Which side chains suit this face of a Stenotrophomonas AP2 domain-containing protein? A nanobody, one mutant at a time

The surface in question is a shallow mixed patch: exposed strands carrying greasy side chains, a helix alongside with both charged and aromatic residues, and a loop that presents a phenylalanine. The target is an AP2 domain-containing protein from Stenotrophomonas, and the sequence may be just one domain of it. The binder is a 124-residue nanobody. Nobody took any of this to the bench: the structures and the effects on binding are all model predictions.

Target sequence: MRRKLGEWEVWSSVENDGGPTYRTAIWVKHEGRGIIRAHYLQGFRHNQAEEATRFIEQQLNDVTGVSVDGTLRIR
Starting nanobody: EVQLVESGGGLVRAGGSLRLSCAASLRTYDPRYILMGWFRQDPGKEREFVAAIKWYSGSTSYPDSVKGRFTISKDNARNAVYLQMNNLKPEDTAVYYCAVLVFPNPPSPSKTYWGQGTQVTVSS

Numbering simply runs along each chain, so don't read the nanobody positions as Kabat. In the starting model, CDR1 and CDR3 cover most of the patch. Binder L35, F39, A99, L101 and T112 surround target F44, while F103 sits over target L41, Q59 and I74. Binder K54 in CDR2 pairs with target D62, and D64 pairs with target R54. Each mutant below was made from the baseline, meaning the best design up to that point.

The first mutant carried two CDR1 substitutions, R32->Q and Y33->L. R32 lay against target R75, and Y33 against target I74. Toward the target, this mutant is predicted to be much the weaker binder, so the baseline stayed put. The model couldn't place it reliably, so there are no new contacts to read. Both substitutions trim polar character at the edge of the patch, which may matter, but the pair can't be split.

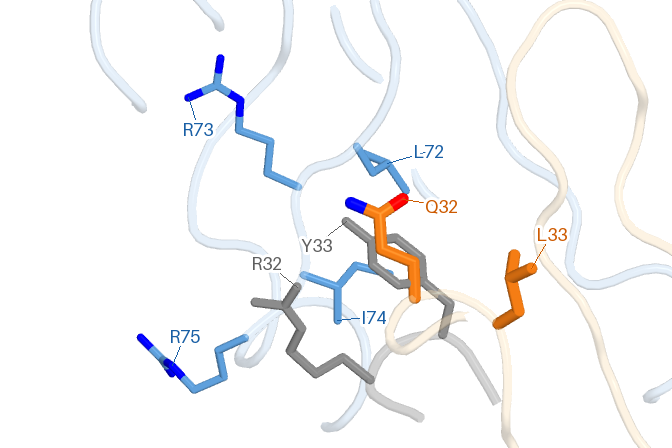
R32->Q and Y33->L laid onto the earlier pose, with the old side chains gray, the new ones orange and target residues L72, R73, I74 and R75 blue. Here and below, any dashes link polar atoms that lie close in one sampled model; some don't hold up in repeat predictions, and the text doesn't count them.

Next was G37->W, also in CDR1. G37 has no side chain and only grazed target F44. One would expect this mutant, compared with the baseline, to bind the target far more weakly, and it was dropped. Again there was no trustworthy placement. Probably a large indole has no room where glycine sat.

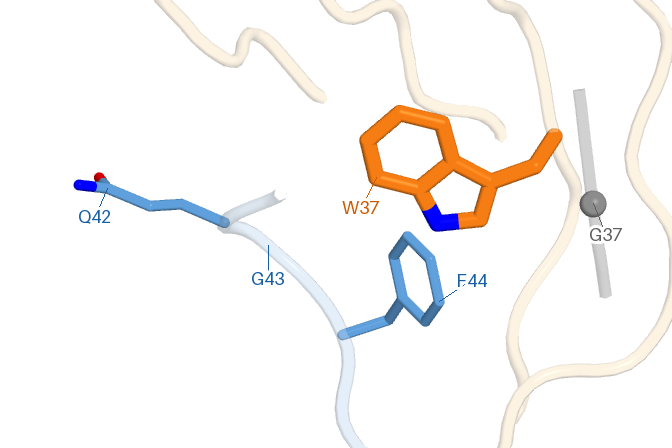
G37->W beside target residues Q42, G43 and F44.

L35->I came third. L35 was in contact with target F44 and F55. Note on L35->I: predicted binding goes up, and this mutant became the new baseline. I35 kept both aromatic neighbors and added target Q59, while the backbone of binder Y62 picked up a hydrogen bond to target R54. The side chain is just as greasy but differently branched, so a better fit of shape is a reasonable guess.

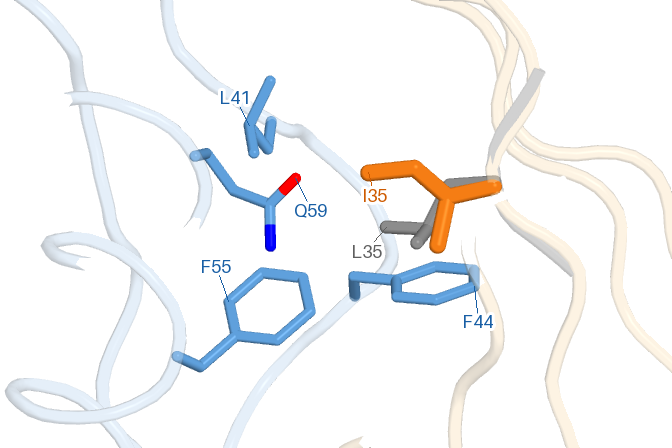
L35->I beside target residues L41, F44, F55 and Q59.

Position 37 came up again as G37->L, with the glycine still only brushing target F44. The short version for G37->L: likely much worse binding, baseline unchanged. This one had no dependable pose either. Leucine is smaller than tryptophan and would like a greasy neighbor, so the likely problem is having any sizable side chain here.

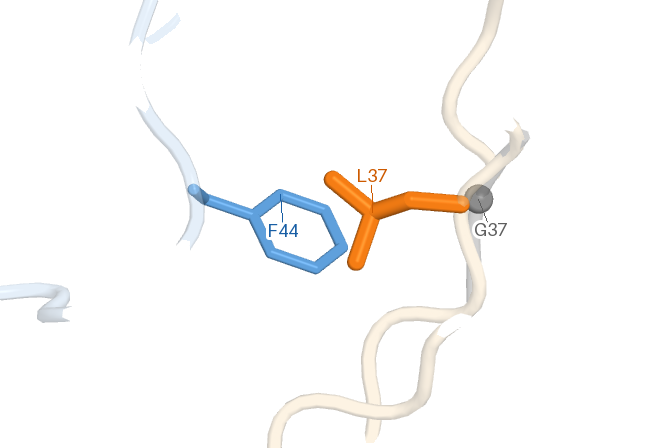
G37->L laid onto the earlier pose, beside target residue F44.

The fifth mutant combined K54->G in CDR2 with N105->Q in CDR3. K54 held a salt bridge to target D62 and a hydrogen bond to target Q59; N105 made only slight contact with target T71. Toward the target, the double mutant is modelled as much the weaker binder, and it was not kept. The whole pose moved, neither new residue had a lasting contact, and binder R32 and Y33 lost theirs as well. Losing the lysine's charge opposite D62 is a plausible cause, though N105->Q may have contributed.

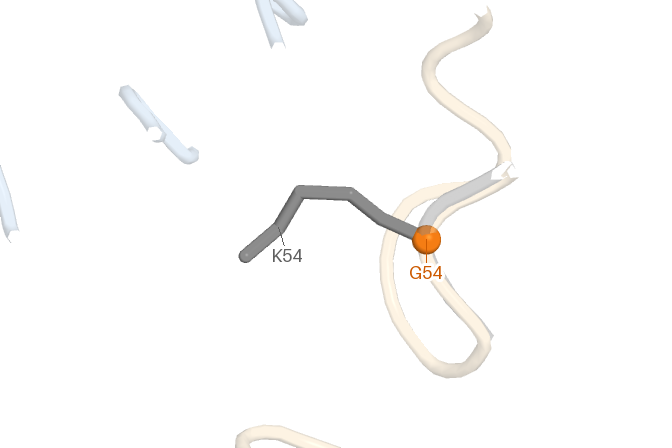
K54->G with the old binder laid onto the new pose, where no target residue is close enough to be drawn.

Y56->H was a single CDR2 substitution. Y56 sat at the margin, in light contact with target R75. One would expect this mutant to bind the target about as tightly as the baseline, which stayed as it was. H56 makes the same light contact. A side chain doing so little probably has little to lose.

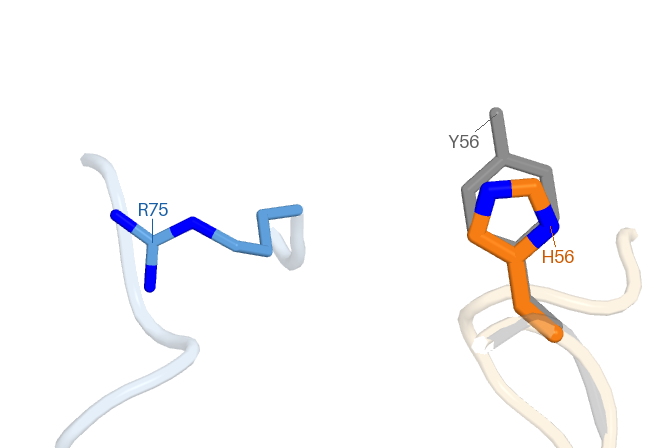
Y56->H beside target residue R75.

P106->E changed the tip of CDR3, where P106 rested against target R37, H39 and T71. Note on P106->E: predicted binding goes up, and the baseline moved to this mutant. On paper the glutamate touches less, with only loose contact to R37 and T71. Around it, though, binder A52 reached target F55, P107 reached D69 and W114 reached G43, while P104 let go of H39. A negative charge near R37 likely helps.

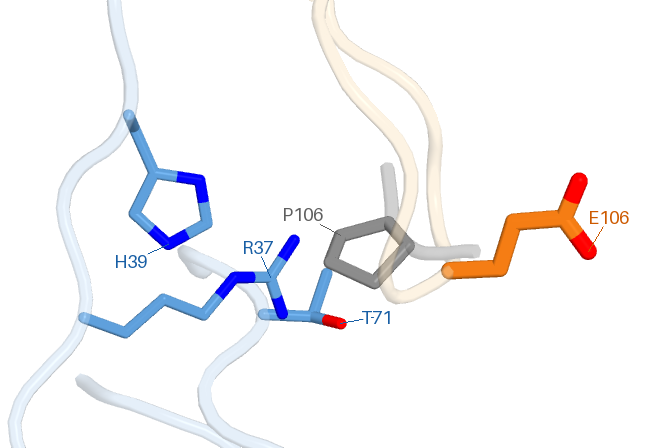
P106->E beside target residues R37, H39 and T71.

I35->W then tested bulk at the position changed earlier. I35 was nestled against target F44 and Q59. The short version for I35->W: likely much worse binding, so isoleucine stayed. The tryptophan actually kept both neighbors and gained a hydrogen bond to Q59. But binder K54 lost its own hydrogen bond to Q59, Y33 lost one to the backbone of I74, and A52 came off F55. The extra size probably displaces its neighbors.

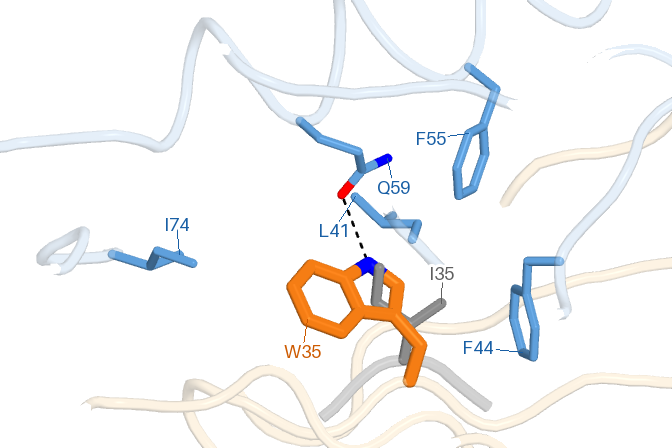
I35->W beside target residues L41, F44, F55, Q59 and I74.

P104->R was next in CDR3, with P104 only skimming target T71. Toward the target, the mutant is predicted to be much the weaker binder, and the baseline held. R104 made only faint contact with H39 and T71. Elsewhere, the backbone of binder F49 lost its hydrogen bond to target N47, and A99 came away from F44. A long charged side chain with no partner is the likely cost.

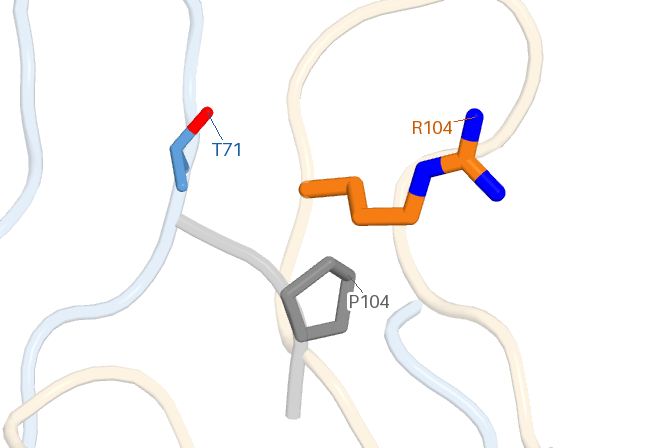
P104->R beside target residue T71.

L101->R put a charge in the middle of CDR3's greasy contact, since L101 was pressed against target L41 and F44. One would expect this mutant to bind the target far more weakly than the baseline, which was retained. No reliable pose came out. The simplest inference is that a positive charge doesn't belong between a leucine and a phenylalanine.

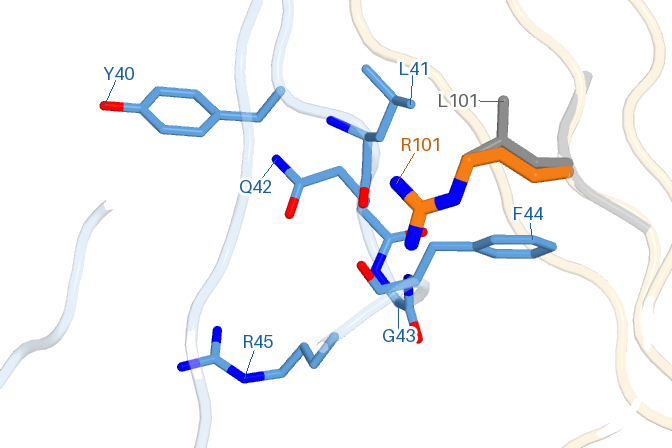
L101->R laid onto the earlier pose, beside target residues Y40, L41, Q42, G43, F44 and R45.

Another CDR3 double followed: F103->Y with P107->R. F103 covered target L41, L72 and I74, and P107 touched D69. Note on F103->Y plus P107->R: predicted binding goes down by a lot, and neither was kept. Y103 held its three neighbors and added a hydrogen bond to target Q59. R107 had no lasting contact, even with acidic D69 nearby. The lost proline contact may be to blame, but this mutant alone can't separate the two.

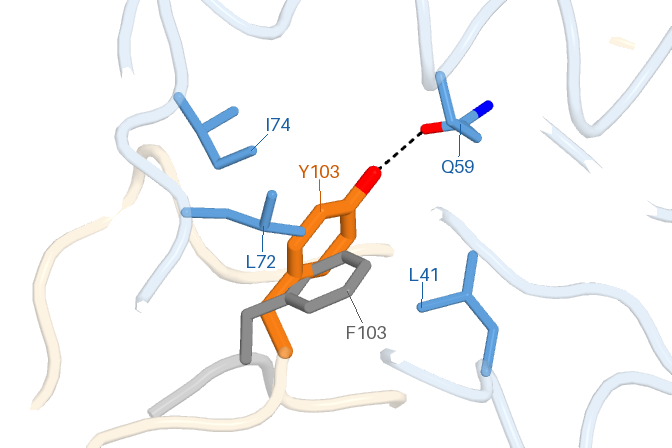
F103->Y beside target residues L41, Q59, L72 and I74.

R32->E was paired with S108->L. R32 lay along target I74 and R75, and S108 made slight contact with target R37. The short version for R32->E plus S108->L: likely worse binding, with no change to the baseline. E32 moved over to target R73, and L108 touched nothing steadily. Binder Y33 gained hydrogen bonds to target Q59 and D62, but K54 lost its own to Q59. An acid near two arginines sounds attractive, so the contacts don't settle why this failed to help.

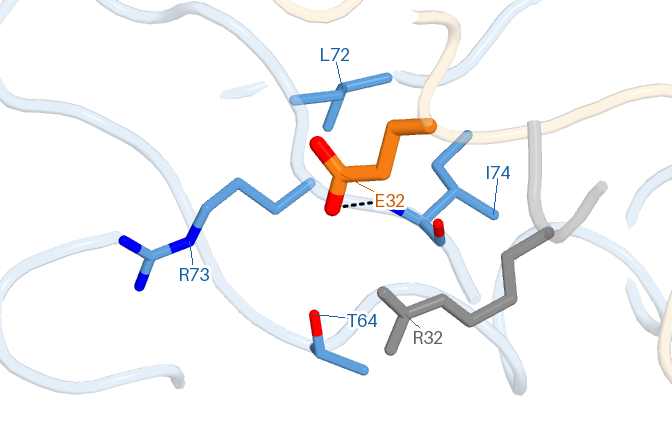
R32->E with the old binder laid onto the new pose, beside target residues T64, L72, R73 and I74.

The next mutant had S61->D in CDR2 and L101->Y in CDR3. S61 had light contact with target E51, F55 and Q58; L101 was against L41 and F44. Toward the target, it is computed to be the weaker binder, and it was set aside. D61 formed a salt bridge with target R54, and Y101 hydrogen-bonded to the backbone of Y40 while keeping L41 and F44. Against that, F49's backbone lost N47 and P107 lost D69. The new polar contacts evidently didn't pay for the disruption, and blame can't be assigned to either substitution.

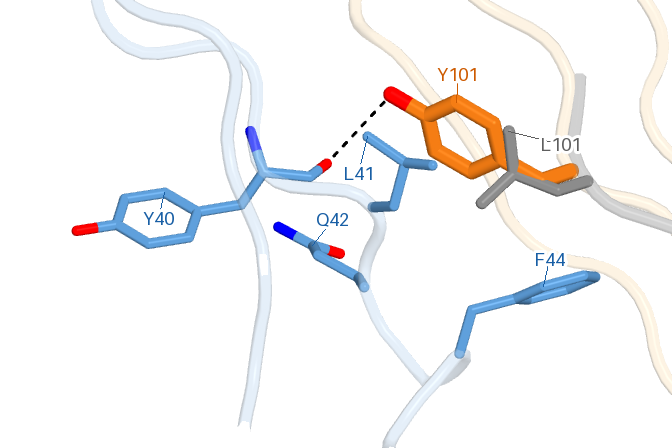
L101->Y beside target residues Y40, L41, Q42 and F44.

Y33->K and S110->A were made together. The Y33 side chain hydrogen-bonded to the backbone of target L72 and I74 and also lay on I74; the S110 side chain hydrogen-bonded to the backbone of Y40 and Q42. One would expect this mutant to bind the target more tightly than the previous best, and it became the new baseline. K33 kept the hydrogen bond to L72. A110 joined Y40 and Q42 backbone to backbone and settled on L41, where a small nonpolar side chain makes sense. Credit has to be shared between the two.

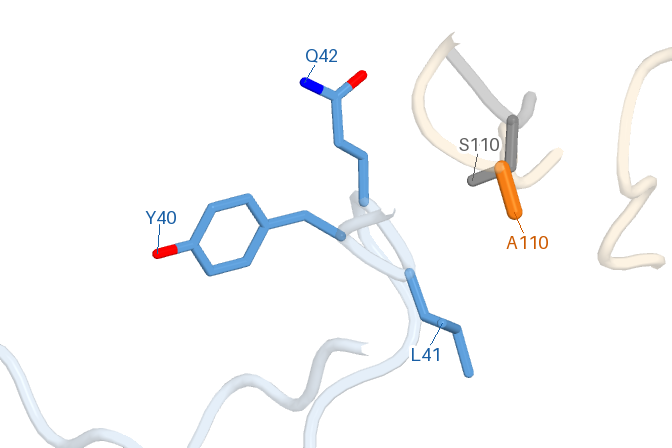
S110->A beside target residues Y40, L41 and Q42.

N105->T was a small change at a residue with only slight contact to target T71. Note on N105->T: predicted binding goes down, and by a lot, so asparagine stayed. T105 still only grazed T71, plus D69. Binder F49 and A52 lost F44, and P107 lost G70, while A99 regained F44. Those shifts don't obviously explain so large a drop.

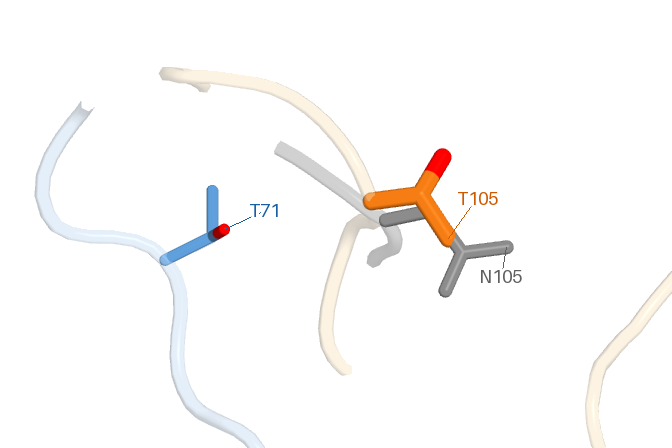
N105->T beside target residue T71.

R32->I was tried with S108->L. R32 again lay on target I74 and R75, and the backbone of S108 hydrogen-bonded to H39. The short version for R32->I plus S108->L: likely much worse binding, baseline kept. Oddly, all of those contacts survived, so the contacts don't explain the result. The arginine's lost charge is one candidate, and the leucine is another.

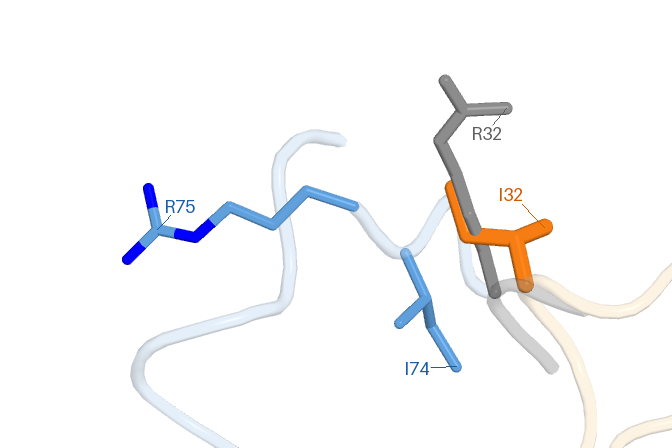
R32->I beside target residues I74 and R75.

Last came F103->Y by itself, with F103 sitting on target L41, L72 and I74. Toward the target, it is predicted to be the weaker binder, so phenylalanine stayed. Y103 kept all three contacts. The added hydroxyl probably brings unwanted polarity into a greasy pocket.

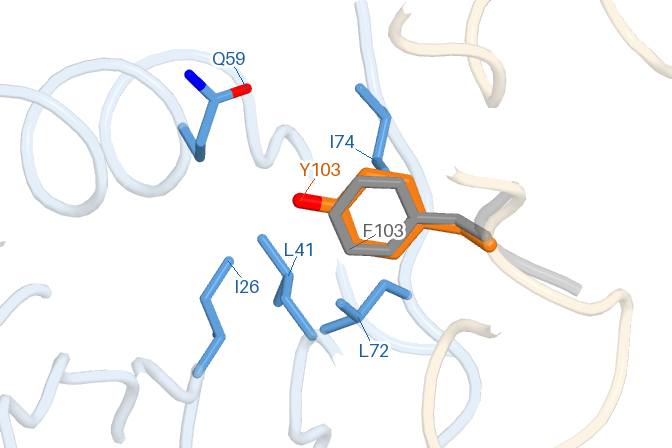
F103->Y beside target residues I26, L41, Q59, L72 and I74.

That leaves the Y33->K plus S110->A mutant as the overall best, also carrying L35->I and P106->E. It is predicted to bind far better than the starting nanobody.

Final nanobody: EVQLVESGGGLVRAGGSLRLSCAASLRTYDPRKIIMGWFRQDPGKEREFVAAIKWYSGSTSYPDSVKGRFTISKDNARNAVYLQMNNLKPEDTAVYYCAVLVFPNEPSPAKTYWGQGTQVTVSS

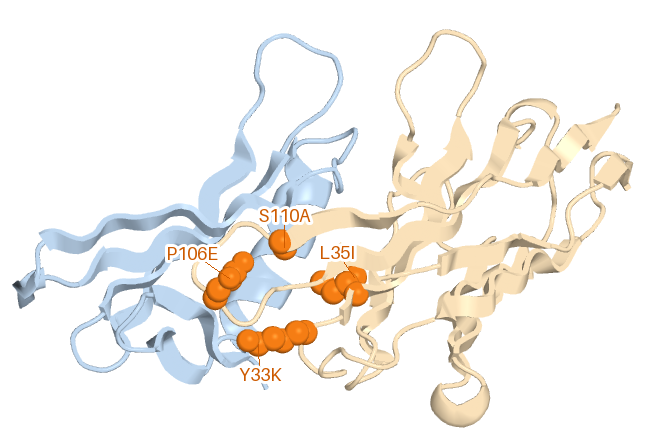
The whole final complex, with the target pale blue, the binder pale orange and the side chains that differ from the start shown as orange spheres.

So what does this target want from a binder? The predictions favor a greasy core around target F44 and L41. Position 35 needs a mid-sized branched side chain, with isoleucine ahead of leucine and tryptophan too big. Position 101 suits leucine: arginine looked very poor, and tyrosine did poorly alongside S61->D. Position 103 wants phenylalanine over L41, L72 and I74, without a hydroxyl.

Around that core, charge should have a partner. Lysine at 54 faces D62 and looks worth keeping, though it was only tested together with N105->Q. Glutamate at 106, near R37, is favored over proline. Lysine at 33 and alanine at 110 are favored as a pair, not proven singly. Arginine at 32 is the cautious choice, since every replacement did worse, but always with a second substitution.

Avoid side chains at 37, where glycine seems needed, and arginine at 104. Leave N105 alone, even though its contacts don't show why, and be wary of arginine at 107. Position 56 looks tolerant, at least of histidine. The broader lesson is that an added hydrogen bond or salt bridge didn't guarantee a better prediction; keeping the surrounding contacts in place seemed to matter as well.